# Reshaping a Nanobody Against NUDT7

Our target was the peroxisomal coenzyme A diphosphatase NUDT7 from Strongyloididae.

Target sequence: MEDYEKDKQFLDMSFKPYLVNEKKTNLVNLKKVNASKAASILILLQYKDGDWHVLLTVRSVHLRRHPGEVAFPGGMVDKEDLNDPVKTALREGIEEIGLEINKIDIIGQLPWVRTRYNIIIHPIIGIIKENLILRLNKDEVSQYFTCPLSIFLKNDIYTTFNFNNFQFHSFQYKEYNIYGITAWILIKIAMIIYNKKPQFNLIKF

Starting nanobody, numbered sequentially rather than by an antibody scheme: EVQLVESGGGLVQAGGSLRLSCVASGIDFGGSYLAWYRQPPGNERDWVATIEGDSTRYADSVKGRFTVSRDNAKNTLYLQMNSLEPEDTATYYCWDWYDFIWGQGTLVTVSS

The two are predicted to dock like this:
Amino acid sequence: MEDYEKDKQFLDMSFKPYLVNEKKTNLVNLKKVNASKAASILILLQYKDGDWHVLLTVRSVHLRRHPGEVAFPGGMVDKEDLNDPVKTALREGIEEIGLEINKIDIIGQLPWVRTRYNIIIHPIIGIIKENLILRLNKDEVSQYFTCPLSIFLKNDIYTTFNFNNFQFHSFQYKEYNIYGITAWILIKIAMIIYNKKPQFNLIKF
Amino acid sequence: EVQLVESGGGLVQAGGSLRLSCVASGIDFGGSYLAWYRQPPGNERDWVATIEGDSTRYADSVKGRFTVSRDNAKNTLYLQMNSLEPEDTATYYCWDWYDFIWGQGTLVTVSS
């Protein structure tokens, strides 16, 4: 309880310079940025075992897009979200992992990111205040895990690989290969929280 | 290496205008997510405006008064500030989200 308030204050302070302060919940205008679709992701953080941890999922192998890939909870914007990227992130968290939204607090929204498939992602930062009991939707998510955030600044499990003339960051954490846009976002989150540069060179996006 | 250099700050009377510039080197300016932030004296850095592609967004406190734009040929980001108020007094920074780089800042002082 005391530790939670200190942890939340730390995240509030750490992210404040980077948050987008939009009172209105308007999504980016896709036509103005020449993008095909918008999505939100939910970046859930918890301080435990002496380090910050992030909650990640493994996508179901039966999905059309990115089967078996490590990802944040999240998904595409739907009409019911009322153009609120936070609502999108929370709805997808409930649907995918049975998220109990009363057990997290929202820190804020980071600048959106354009993927190589011309999809706009709205990253939503949250903090876990009570241990979660998750219920996976096995049609969408096969597993979840947490991992130390600090590993995304270190080079001991880091590599790069090339695919279709693109180079990607990649991290091998236990049996999980974390790469691509997910890895790229995790590196930025770690840089913010630890106020450090990574031990490797950033790949230009 | 990426560098961002702000200029155009100074002292201006309330109701006046200033145009800030941020010259970038070492980035693909057309593909960048660029923003202006400001740090009022004694306060934390706050978001002001963002441009990516042709899309612009503004903090509520500056909507209708400030305009962000860019000139890709000159690798320059602009912030046109009109109808300035004393509350706009701050050091203004430009920022590149993708390269995670801040400029050194340029001071704007709005006298009443």

However plausible they seem, the structures and binding effects here were all computed, not measured.

## Step 1: D to E at position 54

We began in the binder's CDR2, where D54, resting against target K32, became glutamate. Predicted affinity stayed about the same. E54 found no steady partner, and binder G26 lost its backbone hydrogen bond to target K204, so neither original contact seemed essential. The starting design remained our parent, the best design so far.

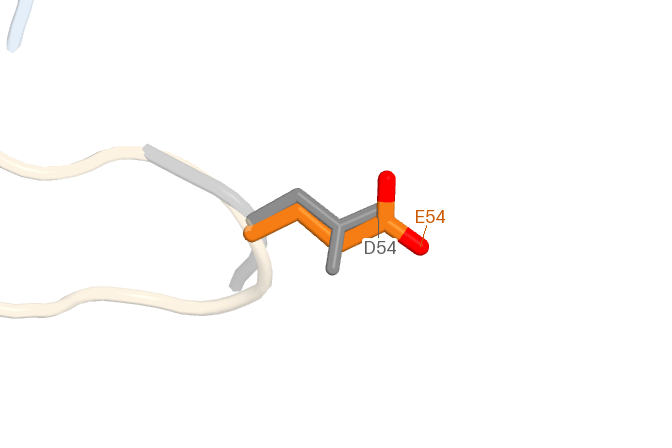
D to E at position 54, overlaid with the old side chain gray and the new orange; target residues, blue in close-ups, were too distant to draw. In every panel, a dashed line is a polar contact in that particular model; the description keeps to bonds found in a majority of the models.

## Step 2: S to N at position 55

Next door, binder S55 only grazed target K32. The asparagine variant was predicted to keep roughly the parent's affinity. N55 leaned on target V33 while the binder's G26 hydrogen bond disappeared again, perhaps an even trade. We kept the parent.

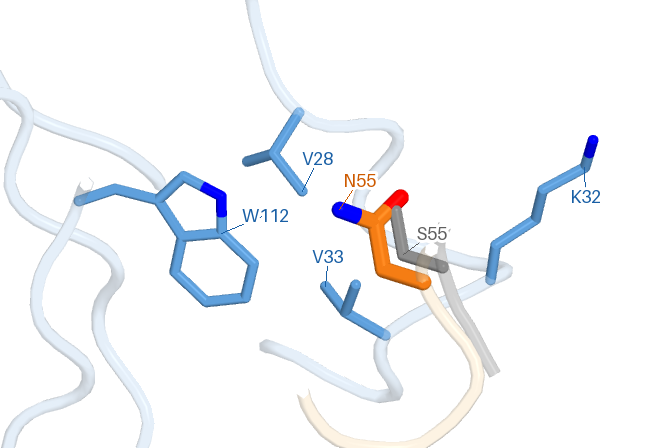
S to N at position 55, with target K32, V33 and W112.

## Step 3: G to P at position 26, D to N at 99, F to Y at 100

Binder G26 bonded to target K204, binder D99 brushed target K188 and L202, and binder F100 lay against target Y18, K188, M191 and I192. With these substitutions installed, the nanobody was modelled as an inferior binder. It could not be placed reliably, so contacts offered no explanation and no single substitution could be blamed. We dropped all three.

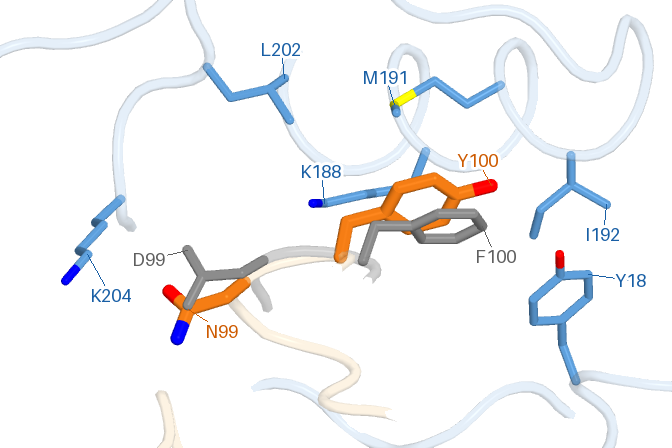
F to Y at position 100 and D to N at 99, with target Y18, K188, M191 and L202.

## Step 4: Y to I at position 33, E to D at 52, Y to L at 98

Binder Y33 touched target P111 and W112, sharing the latter with binder E52. Binder Y98 met target V113 and hydrogen-bonded to target R114 and K188. So, variant versus parent: the variant was predicted to bind more weakly. Again its placement was uncertain. Removing two aromatic rings may have mattered, but the effects could not be separated, and the parent stayed.

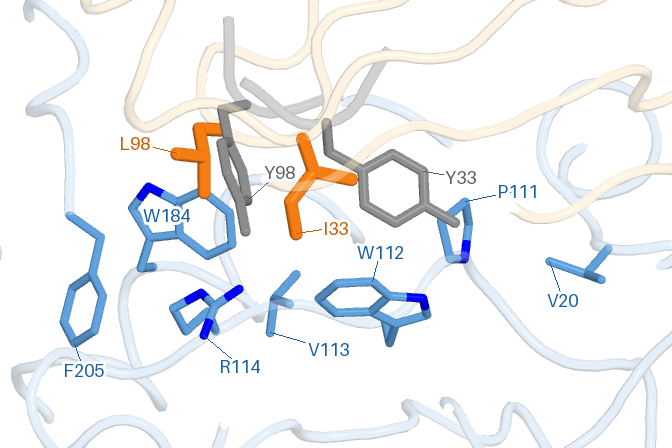
Y to L at position 98 and Y to I at 33, with target P111, W112, V113 and R114.

## Step 5: F to W at position 100

In CDR3, binder F100 sat among target Y18, K188, M191 and I192. It was tryptophan we examined here, and computed binding improved greatly.

W100 kept the first three partners and exchanged I192 for L202. Its broader ring probably covered this largely nonpolar patch more fully. Elsewhere, binder Y33 gained packing and a hydrogen bond with target Y18, and binder R57 bonded to the backbone of target K16, although binder Y37 and E52 lost contacts. This variant became the parent.

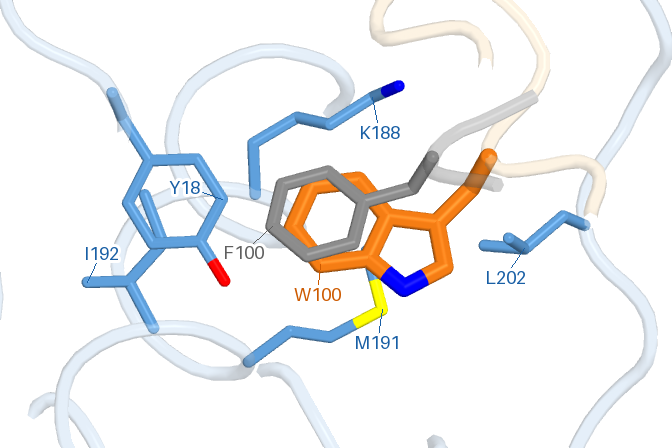
F to W at position 100, with target Y18, K188, M191, I192 and L202.

## Step 6: G to L at position 31

Over in CDR1, binder G31 hardly reached target W112. Predicted affinity for the leucine variant went up. L31 settled against target V33, and binder D99 picked up target K204. Leucine likely supplied hydrophobic surface where glycine had no side chain to offer. We carried it forward alongside W100.

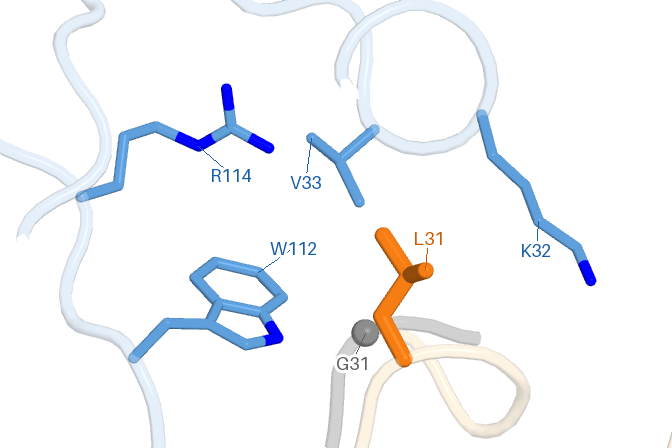
G to L at position 31, with target V33, W112 and R114.

## Step 7: R to S at position 57

Binder R57, in CDR2, hydrogen-bonded to the backbone of target K16 and L19 and lay along N21. The serine variant was predicted to lose affinity. S57 merely skimmed target E22, and binder W97 lost its contact with target Y18 and its bond to K188. Serine was presumably too short to reach the backbone that arginine had held. We retained R57.

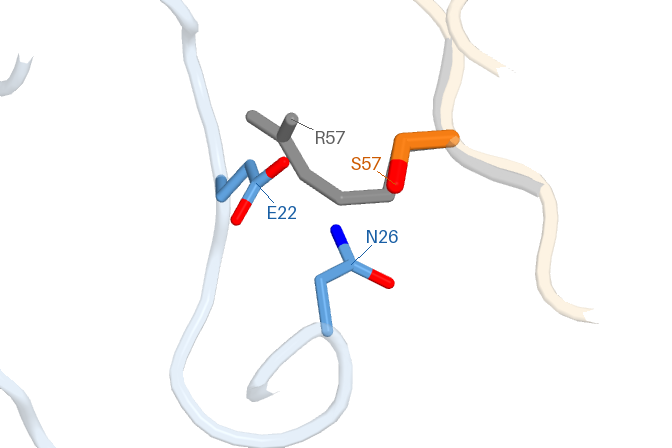
R to S at position 57, overlaid, with target E22 and N26.

## Step 8: Y to H at position 98

Back in CDR3, binder Y98 bonded to the backbone of target W112 and, through its own backbone, to target K188. With histidine installed, the nanobody was modelled as a roughly equivalent binder. H98 kept the K188 bond and rested on W112, while binder W97 took over the bond to W112. Another ring, with its neighbour's help, apparently sufficed. The parent was unchanged.

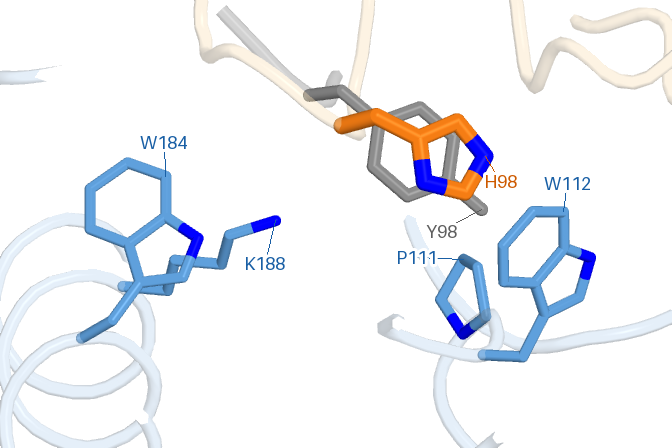
Y to H at position 98, with target W112, W184 and K188.

## Step 9: L to K at position 31

Binder L31, lying against target V33, became lysine. So, how did it compare with the parent? Predicted binding was far weaker. K31 touched target W112 instead, and binder D99 let go of target K204. A positive charge probably suited this spot poorly, with nonpolar V33 and positive K32 and R114 nearby on the target. Leucine stayed.

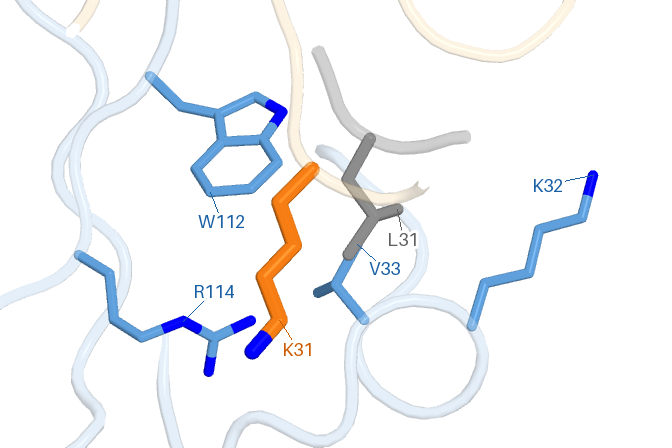
L to K at position 31, with target K32, V33, W112 and R114.

## Step 10: L to S at position 31, T to W at 50, Y to V at 98

Binder L31 covered target V33, binder T50 in CDR2 grazed target P17, and binder Y98 bonded to target W112 and K188. For this trio, computed binding worsened sharply.

S31 had no stable contact, and V98 kept only the K188 bond. W50 reached target V20 and P111, but the nanobody shifted, and its Y33 lost bonds to target P17 and Y18. The new packing apparently could not repay those losses. We kept none of these substitutions.

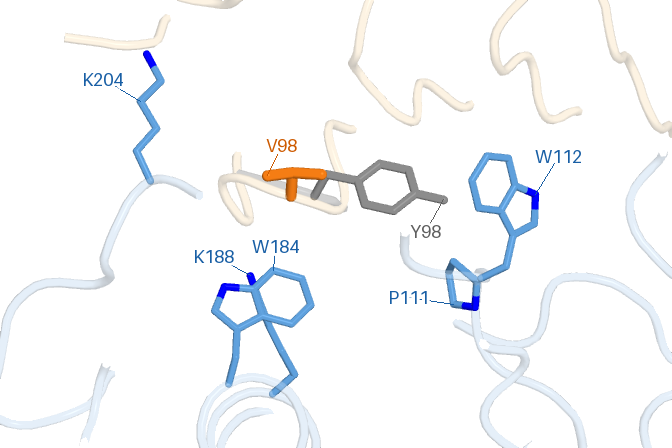
Y to V at position 98, with target P111, W112, W184 and K188.

## Step 11: Y to L at position 33, T to W at 50, Y to V at 98

Here the same substitutions of binder T50 and Y98 accompanied one in CDR1. Binder Y33 bonded to the backbone of target P17, Y18 and L19 and pressed against Y18 and P111. Predicted affinity went down steeply. L33 held only P111, W50 scarcely met P17, and V98 lacked the bond to target W112. The thinner interface likely explained the drop, though no substitution was isolated. The parent stood.

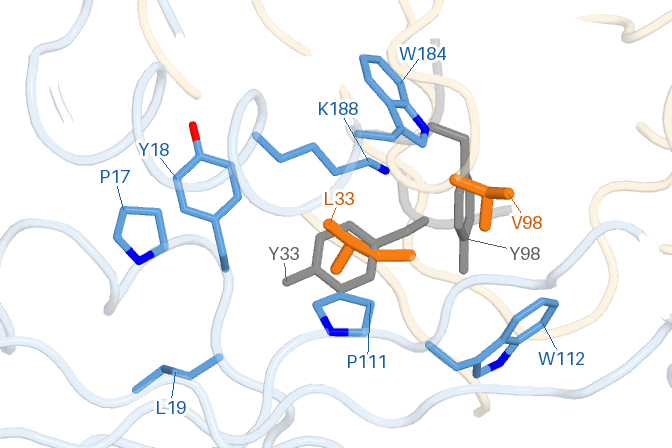
Y to L at position 33 and Y to V at 98, with target Y18, P111, W112 and K188.

## Step 12: W to F at position 97

Binder W97, in CDR3, nestled among target Y18, L110, P111, K188 and I192. The phenylalanine variant was expected to lose affinity. F97 preserved a backbone bond to K188 but packed against only Y18 and P111, suggesting that the smaller ring underfilled the site in this parent. We kept W97.

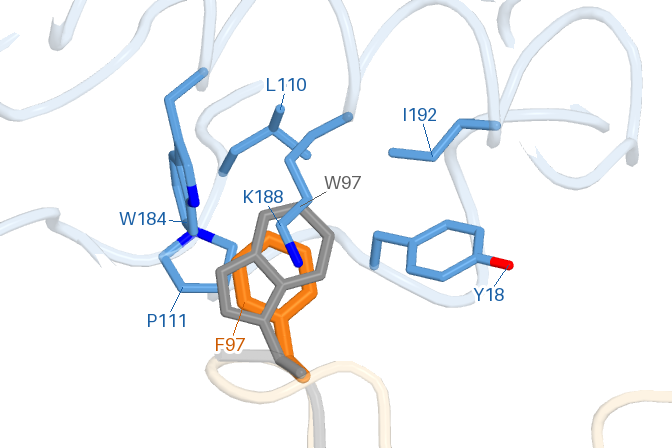
W to F at position 97, with target Y18, L110, P111, K188 and I192.

## Step 13: Y to V at position 98

This time binder Y98, with its bonds to target W112 and K188, changed alone. With valine installed, the nanobody was predicted to be an inferior binder. Only the K188 bond, which used the binder's backbone, survived. Unlike histidine, valine seemed unable to stay in touch with W112. Tyrosine remained.

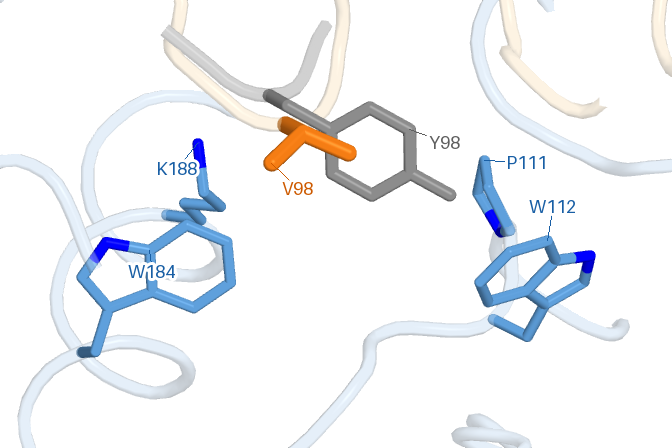
Y to V at position 98, with target W112, W184 and K188.

## Step 14: Y to G at position 33

Binder Y33 linked target P17, Y18 and L19 with P111. So, glycine versus the parent: the variant was modelled to bind far more weakly. G33 made no lasting contact, the nanobody moved, and its R57, W97 and Y98 all lost hydrogen bonding to the target. The ring had probably helped seat the whole interface. We discarded the variant.

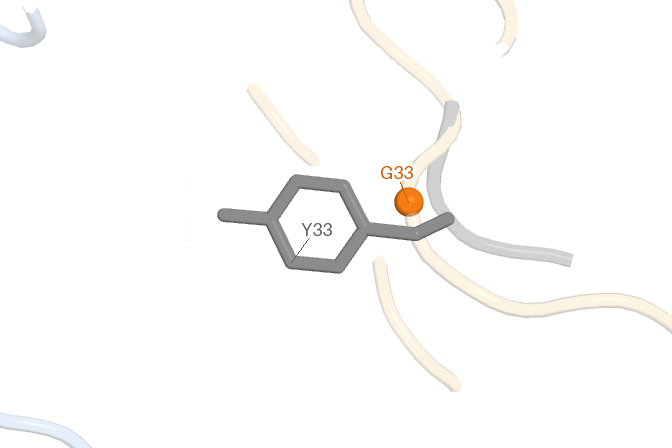
Y to G at position 33, overlaid, with no target residue near enough to draw.

## Step 15: W to E at position 95

Binder W95, in CDR3, leaned on target Y18. It was glutamate's turn here, and predicted binding worsened. E95 hydrogen-bonded to Y18, and binder W100 and W102 gained packing, but binder Y33 lost much of its grip. A polar bond seemed a poor replacement for aromatic cover around target Y18, and W95 stayed.

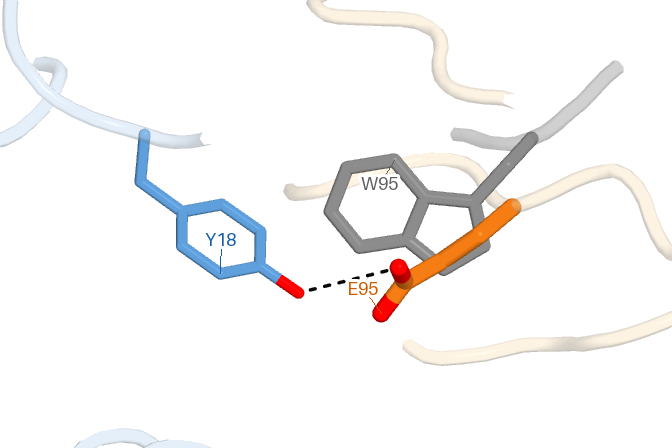
W to E at position 95, with target Y18.

## Step 16: R to D at position 57

We returned to binder R57 and its bonds to the backbone of target K16 and L19. Predicted affinity for the aspartate variant fell a long way. D57 only brushed target N21, the nanobody shifted, and its Y33 and W97 stopped packing against target Y18. The likely trouble was that a short carboxylate could not donate hydrogen bonds to backbone carbonyls. We kept the parent.

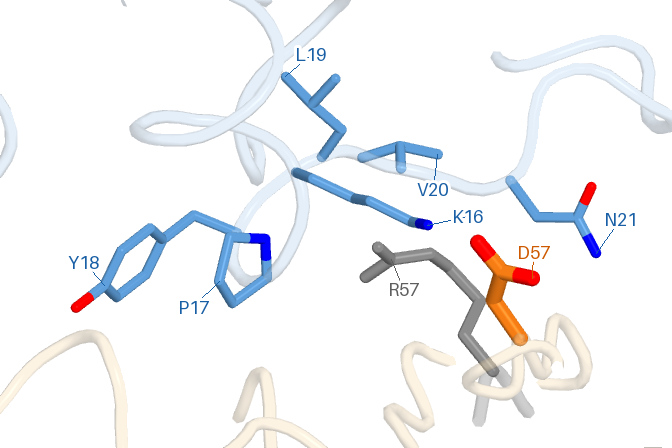
R to D at position 57, with target K16, L19 and N21.

## Step 17: Y to F at position 33, E to Q at 52, W to F at 97

Binder Y33 held the target backbone from P17 to L19, binder E52 by now touched target V20, and binder W97 occupied the patch around target Y18, P111 and K188. The variant was predicted to gain a great deal of affinity, and it became the parent.

F33 gave up tyrosine's hydrogen bonds but packed against target Y18, V20 and P111. Q52 met target P111 and W112, bonding to both the backbone and side chain of W112, plausibly because an amide can donate as well as accept. F97 retained target Y18, P111 and K188, and binder D28 formed a salt bridge with target R114.

Remember that F97 alone had lowered predicted affinity. Its companions either outweighed that cost or changed its fit, and we could not credit any one substitution.

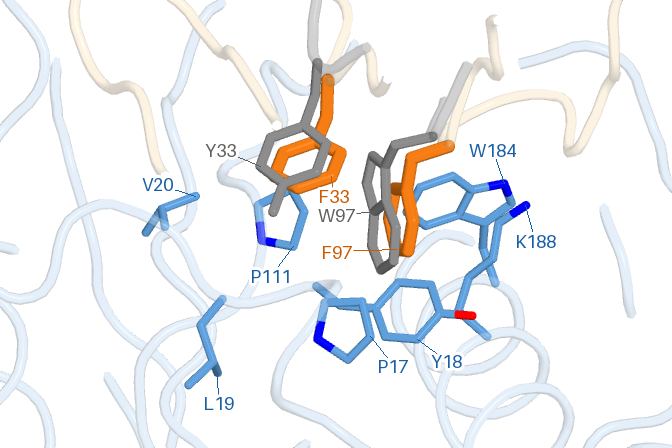
W to F at position 97 and Y to F at 33, with target Y18, V20, P111 and K188.

## Step 18: R to Y at position 57

Binder R57 still bonded to the backbone of target K16 and L19, and lay along L19, V20 and N21. With tyrosine installed, the nanobody was modelled as a much inferior binder. Y57 touched V20 and N21 but made neither bond. Binder D28 also lost its salt bridge, and binder F33 left target Y18. Bulk alone apparently could not replace arginine's hydrogen bonding, and we kept R57.

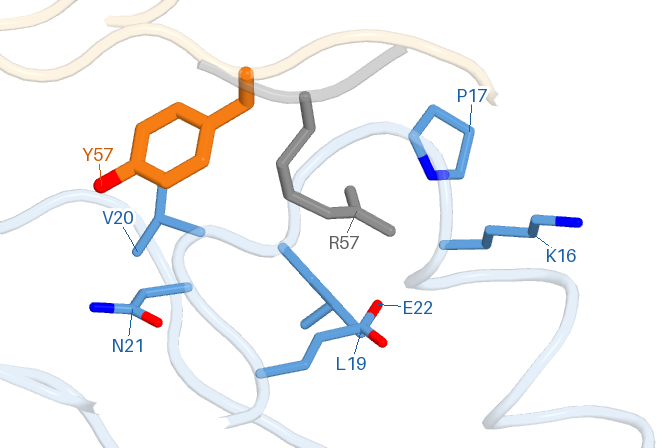
R to Y at position 57, with target K16, L19, V20 and N21.

## What this target wanted

The best design came from step 17 and was predicted to bind far better than the start. It carried G to L at position 31, Y to F at 33, E to Q at 52, W to F at 97 and F to W at 100.

Final sequence: EVQLVESGGGLVQAGGSLRLSCVASGIDFGLSFLAWYRQPPGNERDWVATIQGDSTRYADSVKGRFTVSRDNAKNTLYLQMNSLEPEDTATYYCWDFYDWIWGQGTLVTVSS

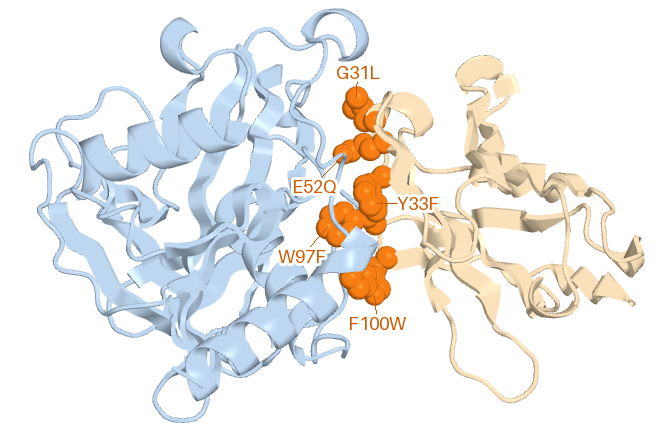
The final complex, with the target pale blue, the binder pale orange and side chains differing from the start as orange spheres.

So what did the predictions favor? They favored aromatic side chains at binder positions 33, 95, 97 and 100, gathered around target Y18 and extending toward P111, K188 and M191. Tryptophan suited 95 and 100. Position 33 seemed to need its ring more than its hydroxyl, while phenylalanine at 97 succeeded only alongside F33 and Q52.

Around that core, they favored arginine at binder position 57 to hold the backbone of target K16 and L19, and leucine at 31 to cover target V33. Beside target W112, they favored tyrosine or histidine at binder position 98 and, within the combination tested, glutamine at 52. Binder positions 54 and 55 tolerated the conservative substitutions tried.

The predictions argued against stripping the ring from binder position 33 or 98, putting lysine at 31 or glutamate at 95, and replacing R57 with a small, acidic or aromatic residue.